Reading an antibody interface on flagellar protein FliT

A lone tryptophan sits in a helix of the target, flagellar protein FliT from Bacillota, within a site that mixes nonpolar side chains with lysines, an arginine and glutamates. The binder was an antibody Fv. Nothing was measured: every structure and outcome here came from computational prediction.

Target: MENEKVEYLINMINDMDIKDKLRLAICMSQSKWSGLIYNTKENYEKFDAMLKEVDEEYRTTLINFAKYKLVMFAMAKLMEMETTEQNKVALYLFNSIN

Starting binder: VH: QVQLQESGPGLVKPSETLSLTCTVSGGSIISRFFYWGWIRQPPGKGLEWIGSIYYNGITNYNPSLKSRVTISVDTSKNQFSLKMNSMTAADTAVYYCARQVQLFSEDPDLVFLSYFNYWGQGTLVTVSS VL: QSALTQPPSVSGAPGQRVAISCTGSSADIIKLSGAHWYQQLPRTAPKLLIYGNNKRASGVPDRFSGSQSGTSASLVITGLQPEDEADYFCQSFDVLLNADVFGTGTKVTVL

Modelled complex:
């Protein structure tokens, strides 16, 4: 019943420390699919140029992408998944936090 | 500079619904970075967070108030609003709207920052028969 | 039952140092989310002083400073001035409840 997408996310979550797990849980619990995780598939070469040309609001968002890449990438993958698959990942995540 | 202004009735009868609006000026309510919150303060007492909204309509509510609170946004008017049902004397307070910053901290020891960097002047709402 | 507890009042003479503590009902509130501090002058809205434990908001004098030690946060006012007489609130985020929480408030009196 579990597919490769769910297993991939579970393996990513297992590589997270507790604080990154909590950050991912905040993103999922607040349904914050837009402002925090948009454009997580940007590569690193473009990131520096974007910082020079954005206002303070976007600069903070882009720094979060650079600093918390595993969390942002996991959220981007979750956005590609069906709701039932997302729920399986969420259940795993919250159980792994304790 | 961003400015927030509360508007609505100053007097509400018991059991009725409070309706307040916050008008944002000097900046757009449409922001990927900012949230928009309601906080209240009973006279001579402390502050209580009521709830917050993102411009796309996603809300987060104080669990103790959630059953009777609705926050909404009207991006075309650059406004967000508070409705609170079943008002009682205990709900008499100054009601503030505020701009909220929510982000992952640059300090990796901290998980999440959430704070209110601009506040409206507040509006007193009295619940009286 | 407030999630963040502060002393009800502190006082000092002009030029002195006062400190205000903020302690979470759960050890993890301040530890995970730090503290932010607000000044509320009489009959005015709160104004952000300190965010992220120790960063001063724009225009805040450097006699205001903040810190976090383990499960508690502290606001320090040095060189106390008469205009510092106000109410001060800490604020944080309870990650497990997904909720913003305010402290009980502290009245600073300048003698």
């Amino acid at each position: 019943m579990e597919n490769e997408k769910v297993e991939y996310l579970i393996n990513m979550i297992n590589d997270m420390d507790i604080k990154d797990k909590l950050r991912l849980a905040i993103c999922m619990s607040q349904s914050k699919w837009s402002g925090l995780i948009y454009n997580t598939k940007e590569n690193y070469e473009k990131f520096d140029a974007m910082l020079k040309e954005v206002d303070e609001e976007y600069r903070t968002t882009l720094i979060n992408f650079a600093k918390y890449k595993l969390v942002m990438f996991a959220m981007a993958k979750l956005m590609e998944m069906e709701t039932t698959e997302q729920n399986k990942v969420a259940l795993y995540l919250f159980n792994s936090i304790n | 500079q961003v400015q927030l202004q509360e508007s609505g009735p100053g007097l509400v009868k018991p059991s009725e619904t409070l309706s307040l609006t916050c008008t944002v000026s000097g900046g757009s309510i449409i922001s990927r970075f900012f949230y928009w919150g309601w906080i209240r303060q009973p006279p001579g007492k402390g502050l209580e967070w009521i709830g917050s909204i993102y411009y796309n309509g996603i809300t987060n509510y104080n669990p103790s108030l959630k059953s009777r609170v609705t926050i909404s946004v009207d991006t075309s008017k650059n406004q967000f609003s508070l409705k609170m049902n079943s008002m009682t004397a205990a709900d008499t307070a100054v009601y503030y709207c505020a701009r909220q910053v929510q982000l992952f901290s640059e300090d990796p020891d901290l998980v999440f920052l959430s704070y209110f960097n601009y506040w409206g002047q507040g509006t007193l709402v009295t619940v009286s028969s | 039952q407030s999630a963040l507890t502060q002393p009800p009042s502190v006082s000092g003479a002009p030029g002195q140092r006062v400190a205000i503590s903020c302690t979470g009902s759960s050890a993890d509130i301040i530890k995970l989310s730090g503290a932010h501090w607000y000044q509320q002058l009489p009959r005015t809205a709160p104004k952000l002083l300190i965010y992220g434990n120790n960063k001063r908001a724009s225009g805040v004098p450097d006699r205001f400073s903040g810190s976090q030690s383990g499960t508690s946060a502290s606001l320090v006012i040095t060189g106390l001035q008469p205009e510092d007489e106000a109410d001060y609130f800490c604020q944080s985020f309870d990650v497990l409840l997904n909720a913003d929480v305010f402290g009980t408030g502290t009245k600073v009196t300048v003698l």

Binder residues are marked HC (heavy chain) or LC (light chain), and unmarked residues, such as that tryptophan, W33, belong to the target. Numbering runs sequentially along each chain. Each step was compared with the reference, the best design up to that point.

Step 1 replaced Y with E at position 35, in HC CDR-H1. This seemed favorable to predicted binding, and the variant became the reference. The tyrosine had packed on K32. The glutamate only grazed it, although a negative charge plausibly suits a neighboring lysine. Meanwhile HC F104 left N64 and Y68 for I26, W33 and F65, a more nonpolar setting that may have contributed.

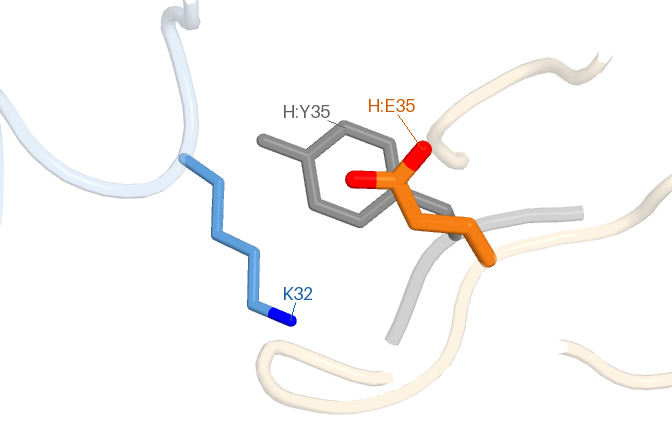
HC Y to E at position 35 beside target K32, with the old side chain gray, the new one orange and target residues blue. These views use one predicted model apiece and draw its polar contacts as dashes; the text counts only contacts that most of the models share.

Step 2 changed R to S at position 32, in HC CDR-H1. Next to the reference, which stayed in place, the variant was predicted to bind about equally well. Arginine's packing on Y58 gave way to a backbone hydrogen bond with E53. HC E106 gained a hydrogen bond to N64 while HC F33 and HC F34 lost E57, so gains and losses may have canceled.

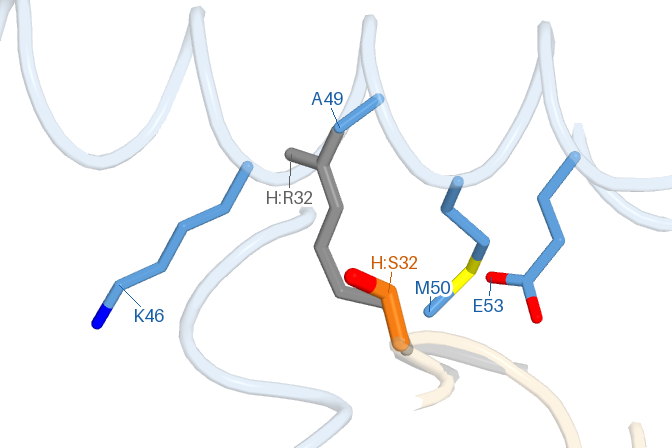
HC R to S at position 32 near target K46, A49, M50 and E53, with the old binder laid onto the new pose.

Step 3 changed D to N at position 109, in HC CDR-H3. What this produced was much weaker predicted binding. Aspartate had made a salt bridge and a backbone hydrogen bond with K19, and the variant could not be placed reliably. Asparagine is similar in shape but neutral, which points to the charge as the important feature.

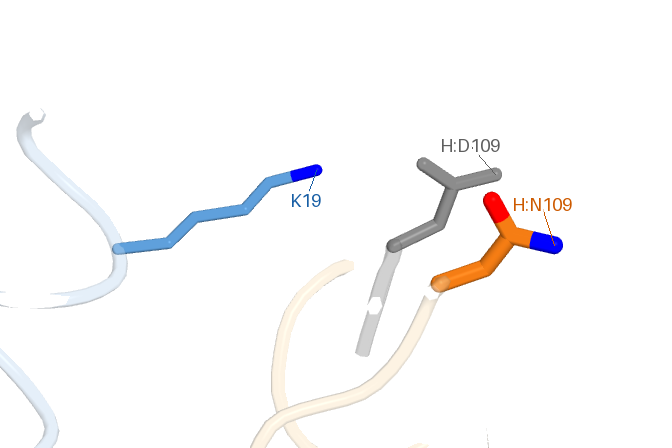
HC D to N at position 109 beside target K19, overlaid on the earlier pose.

Step 4 combined HC Y to D at position 54 with HC F to R at position 112. Binding-wise, the modelled variant was severely impaired. The tyrosine, in CDR-H2, had packed on K32, and the phenylalanine, in CDR-H3, on I26 and W33. Charged groups are poor substitutes for rings in such packing, but either replacement could explain why no dependable complex emerged.

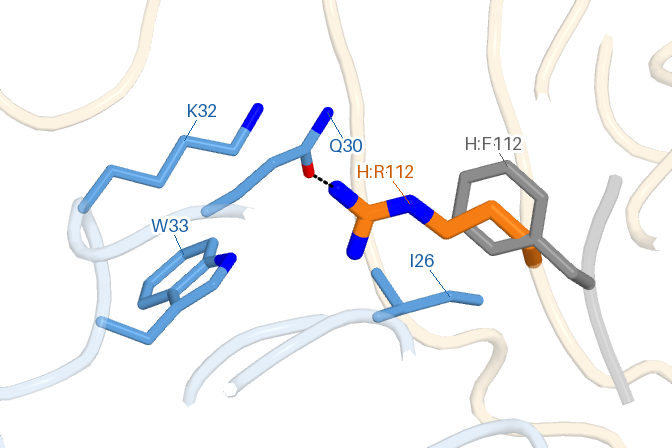
HC F to R at position 112 with target I26, Q30, K32 and W33.

Step 5 made four HC replacements: F to D at position 33, F to K at 34, D to L at 107 and V to E at 111. The computed verdict was greatly reduced binding, with the pose left uncertain. Both phenylalanines had packed on E57, the valine had rested on K19, L22 and R23, and the aspartate had hardly made contact. Putting charges at three packing positions was probably costly.

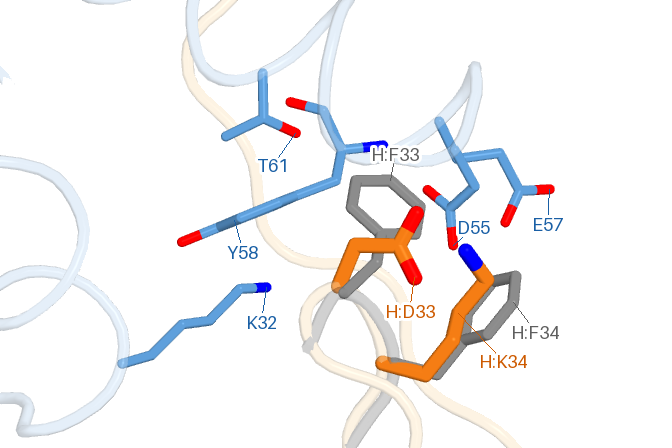
HC F to D at position 33 and F to K at 34 near target K32, E57, Y58 and T61, overlaid on the earlier pose.

Step 6 joined HC F to Y at position 33, L to A at 103 and D to E at 109 with LC L to D at position 32. The set was roughly neutral for predicted affinity and was not kept. HC Y33 still packed on E57 and T61, adding Y58, and HC position 103 made little contact either way. HC E109 lost the salt bridge to K19, but LC D32, in CDR-L1, formed one, perhaps compensating.

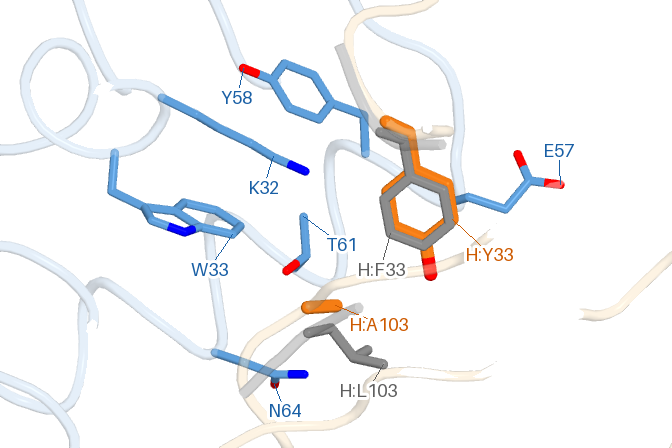
HC F to Y at position 33 and L to A at 103 near target K32, W33, E57, Y58 and T61.

Step 7 made HC replacements of S to T at position 31, R to S at 32, E to D at 106 and Y to W at 115. Together they appeared to favor binding in the model, and all four entered the reference. HC T31 and the backbone of HC S32 hydrogen-bonded to E53. In CDR-H3, HC D106 turned glancing contacts into packing on N64 and a backbone hydrogen bond with K67, while the larger ring of HC W115 reached Y58. HC F33 shifted onto nonpolar M50, V54 and L62. The serine alone had made little difference in step 2, so the gain presumably needed at least one of the others.

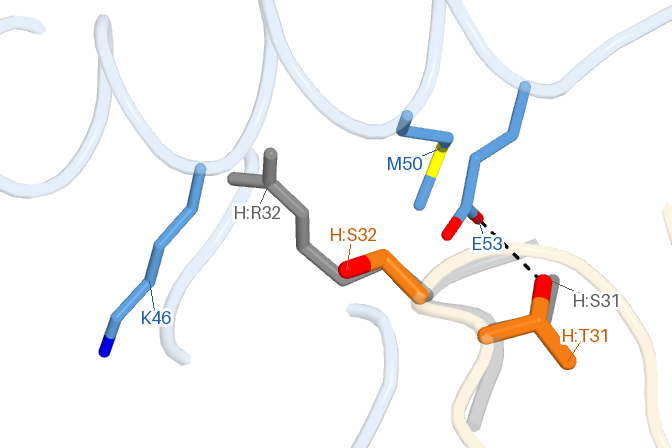
HC S to T at position 31 and R to S at 32 near target K46, M50 and E53, with the old binder laid onto the new pose.

Step 8 paired HC F to L at position 33 with LC L to P at position 32. Against the reference, the variant was predicted to bind far worse, and no trustworthy pose was found. HC F33 had lain against M50, V54, Y58 and L62, a patch leucine may be too small to cover. LC L32 had only brushed K19 and L22, but proline could have distorted its loop.

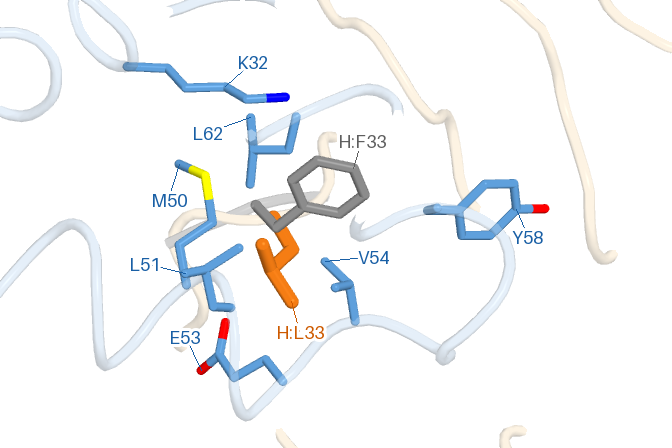
HC F to L at position 33 among target M50, V54, Y58 and L62, overlaid on the earlier pose.

Step 9 combined HC Y to F at position 54, F to L at 104 and P to Y at 108 with LC L to D at position 32. The result was far weaker predicted binding, without a credible pose. HC F104 had packed against R23, I26, C27, W33 and F65, and HC P108 had made a backbone hydrogen bond with R23. Either loss might have unseated CDR-H3, though the other replacements cannot be cleared.

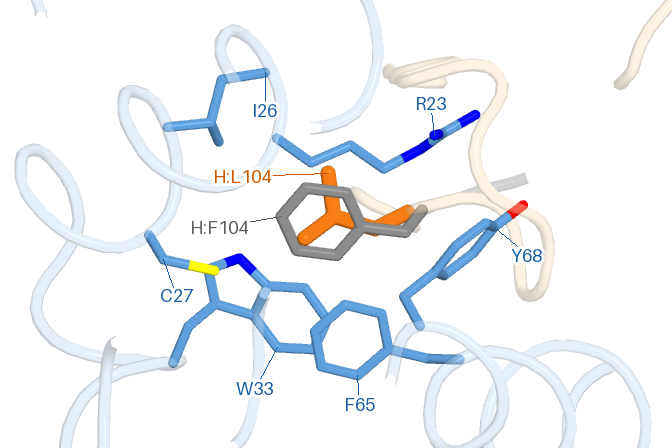
HC F to L at position 104 among target R23, I26, C27, W33 and F65, overlaid on the earlier pose.

Step 10 brought together HC Q to F at position 102, D to E at 106 and W to Y at 115, plus LC L to Q at position 97. In binding terms, the prediction was heavily impaired and the placement unreliable. Two replacements undid parts of step 7 that touched N64, K67 and Y58. HC Q102 had made a backbone hydrogen bond with K32, whereas LC L97 had no steady contact. The causes could not be separated.

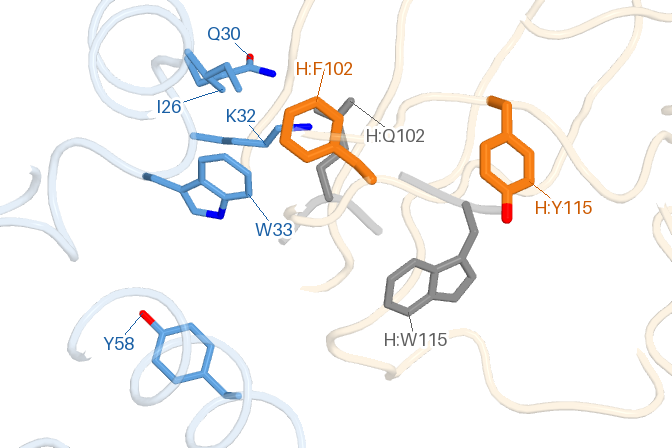
HC Q to F at position 102 and W to Y at 115 near target I26, Q30, K32, W33 and Y58.

Step 11 made HC replacements of T to S at position 31, F to S at 33, E to Y at 35 and W to Y at 115. The verdict was sharply reduced predicted binding, with no convincing complex. Three restored starting residues, including at HC position 35, where the glutamate had by then formed a salt bridge with K32. The fourth removed the ring covering M50 and V54, a plausible but unproven cause.

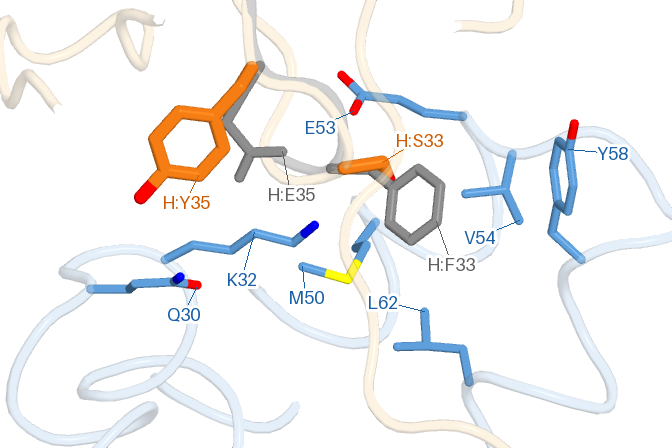
HC F to S at position 33 and E to Y at 35 near target K32, M50, V54 and Y58, overlaid on the earlier pose.

Step 12 changed P to D at position 108, in HC CDR-H3. This was predicted to be a strongly affinity-reducing change, and the pose became doubtful. An acid near R23 might look attractive, but the existing hydrogen bond used the binder's backbone. Proline probably held that backbone in shape, something neither aspartate nor the tyrosine of step 9 would do.

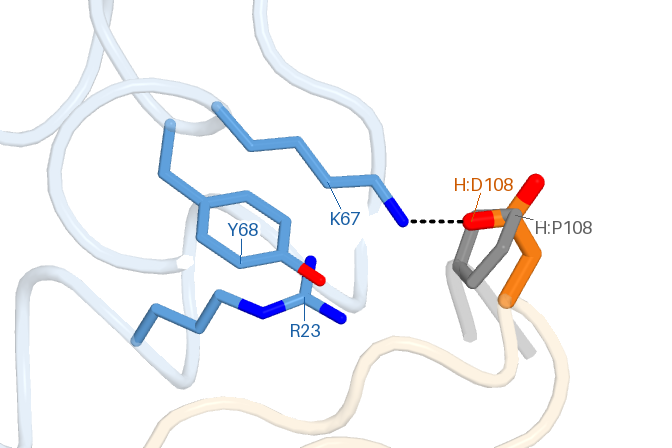
HC P to D at position 108 near target R23, K67 and Y68.

Step 13 paired HC I to F at position 30 with HC F to Q at position 104. The pair seemed highly unfavorable to modelled binding and gave no reliable pose. The isoleucine had scarcely reached E53, so suspicion falls more on putting a polar amide where the ring had met I26, W33 and F65.

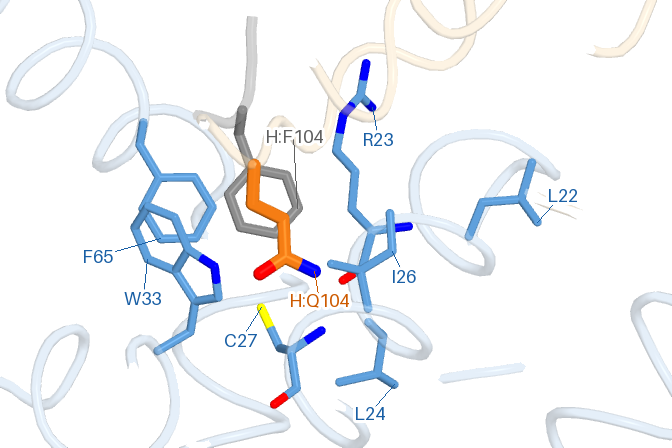
HC F to Q at position 104 among target R23, I26, C27, W33 and F65, overlaid on the earlier pose.

Step 14 paired LC Y to D at position 51 with LC L to F at position 96. Next to the reference, the variant was predicted to bind far better, and it took over that role. LC D51, in the framework, kept the packing on Y58 and added a hydrogen bond to it, despite lying near the like charge of E57. In CDR-L3, LC F96 packed on L22 and I97, which the smaller leucine had barely reached. Either or both could have supplied the gain.

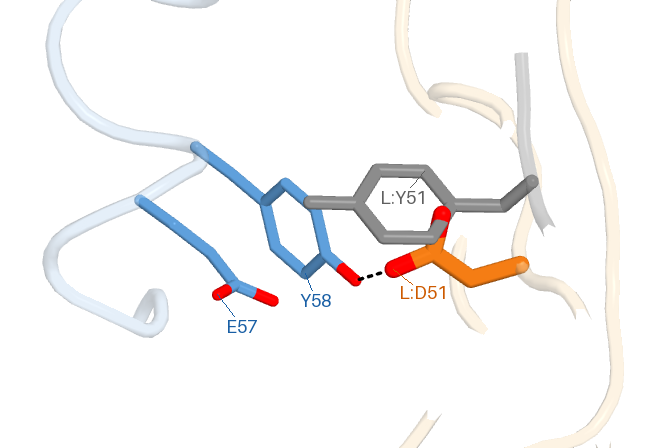
LC Y to D at position 51 beside target E57 and Y58.

Step 15 changed F to H at position 112, in HC CDR-H3. What followed was much weaker computed binding. Histidine kept I26 but lost W33, the pose shifted, and HC T31 and HC S32 lost their hydrogen bonds to E53. Together with the arginine of step 4, this suggests the position needs a nonpolar ring.

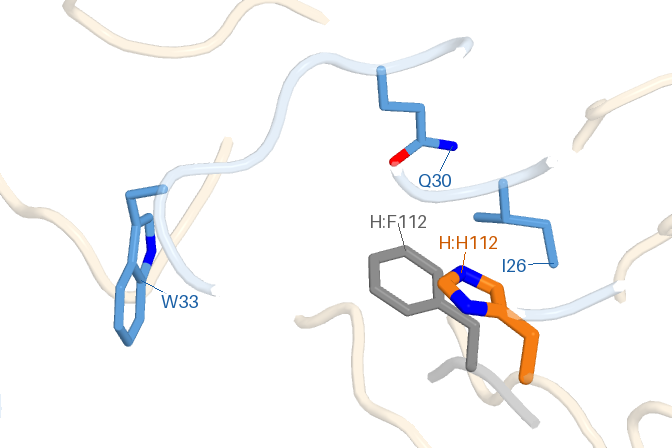
HC F to H at position 112 near target I26, Q30 and W33.

The best design was that of step 14, which also carried the replacements of steps 1 and 7. Its interface was modelled with confidence, and it was predicted to bind far better than the start.

Final binder: VH: QVQLQESGPGLVKPSETLSLTCTVSGGSIITSFFEWGWIRQPPGKGLEWIGSIYYNGITNYNPSLKSRVTISVDTSKNQFSLKMNSMTAADTAVYYCARQVQLFSDDPDLVFLSWFNYWGQGTLVTVSS VL: QSALTQPPSVSGAPGQRVAISCTGSSADIIKLSGAHWYQQLPRTAPKLLIDGNNKRASGVPDRFSGSQSGTSASLVITGLQPEDEADYFCQSFDVFLNADVFGTGTKVTVL

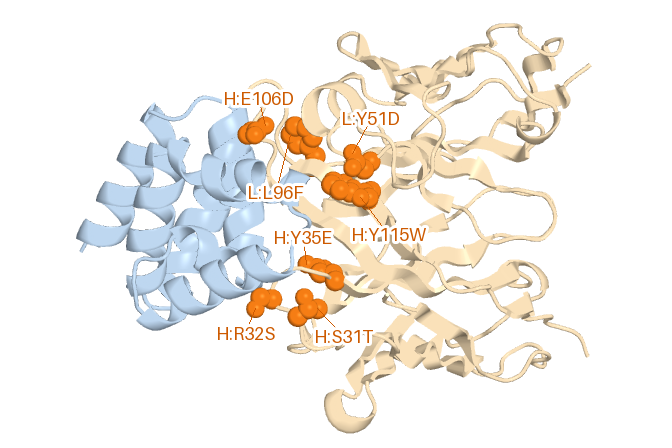
The whole final complex, with the target pale blue, the binder pale orange and side chains differing from the start as orange spheres.

The predictions favor an aromatic core: phenylalanines at HC positions 104 and 112 against I26 and W33, and another ring at HC position 33 over M50 and V54. Around it, they favor acids at HC positions 35 and 109 to meet K32 and K19, and proline at HC position 108 beside R23. With less certainty, since they arrived in groups, they favor small hydrogen-bonding residues at HC positions 31, 32 and 106 and LC position 51, tryptophan at HC position 115 on Y58, and phenylalanine at LC position 96 on L22 and I97. They argue against making the core rings smaller or polar, replacing that proline, or leaving K19 without an acidic partner.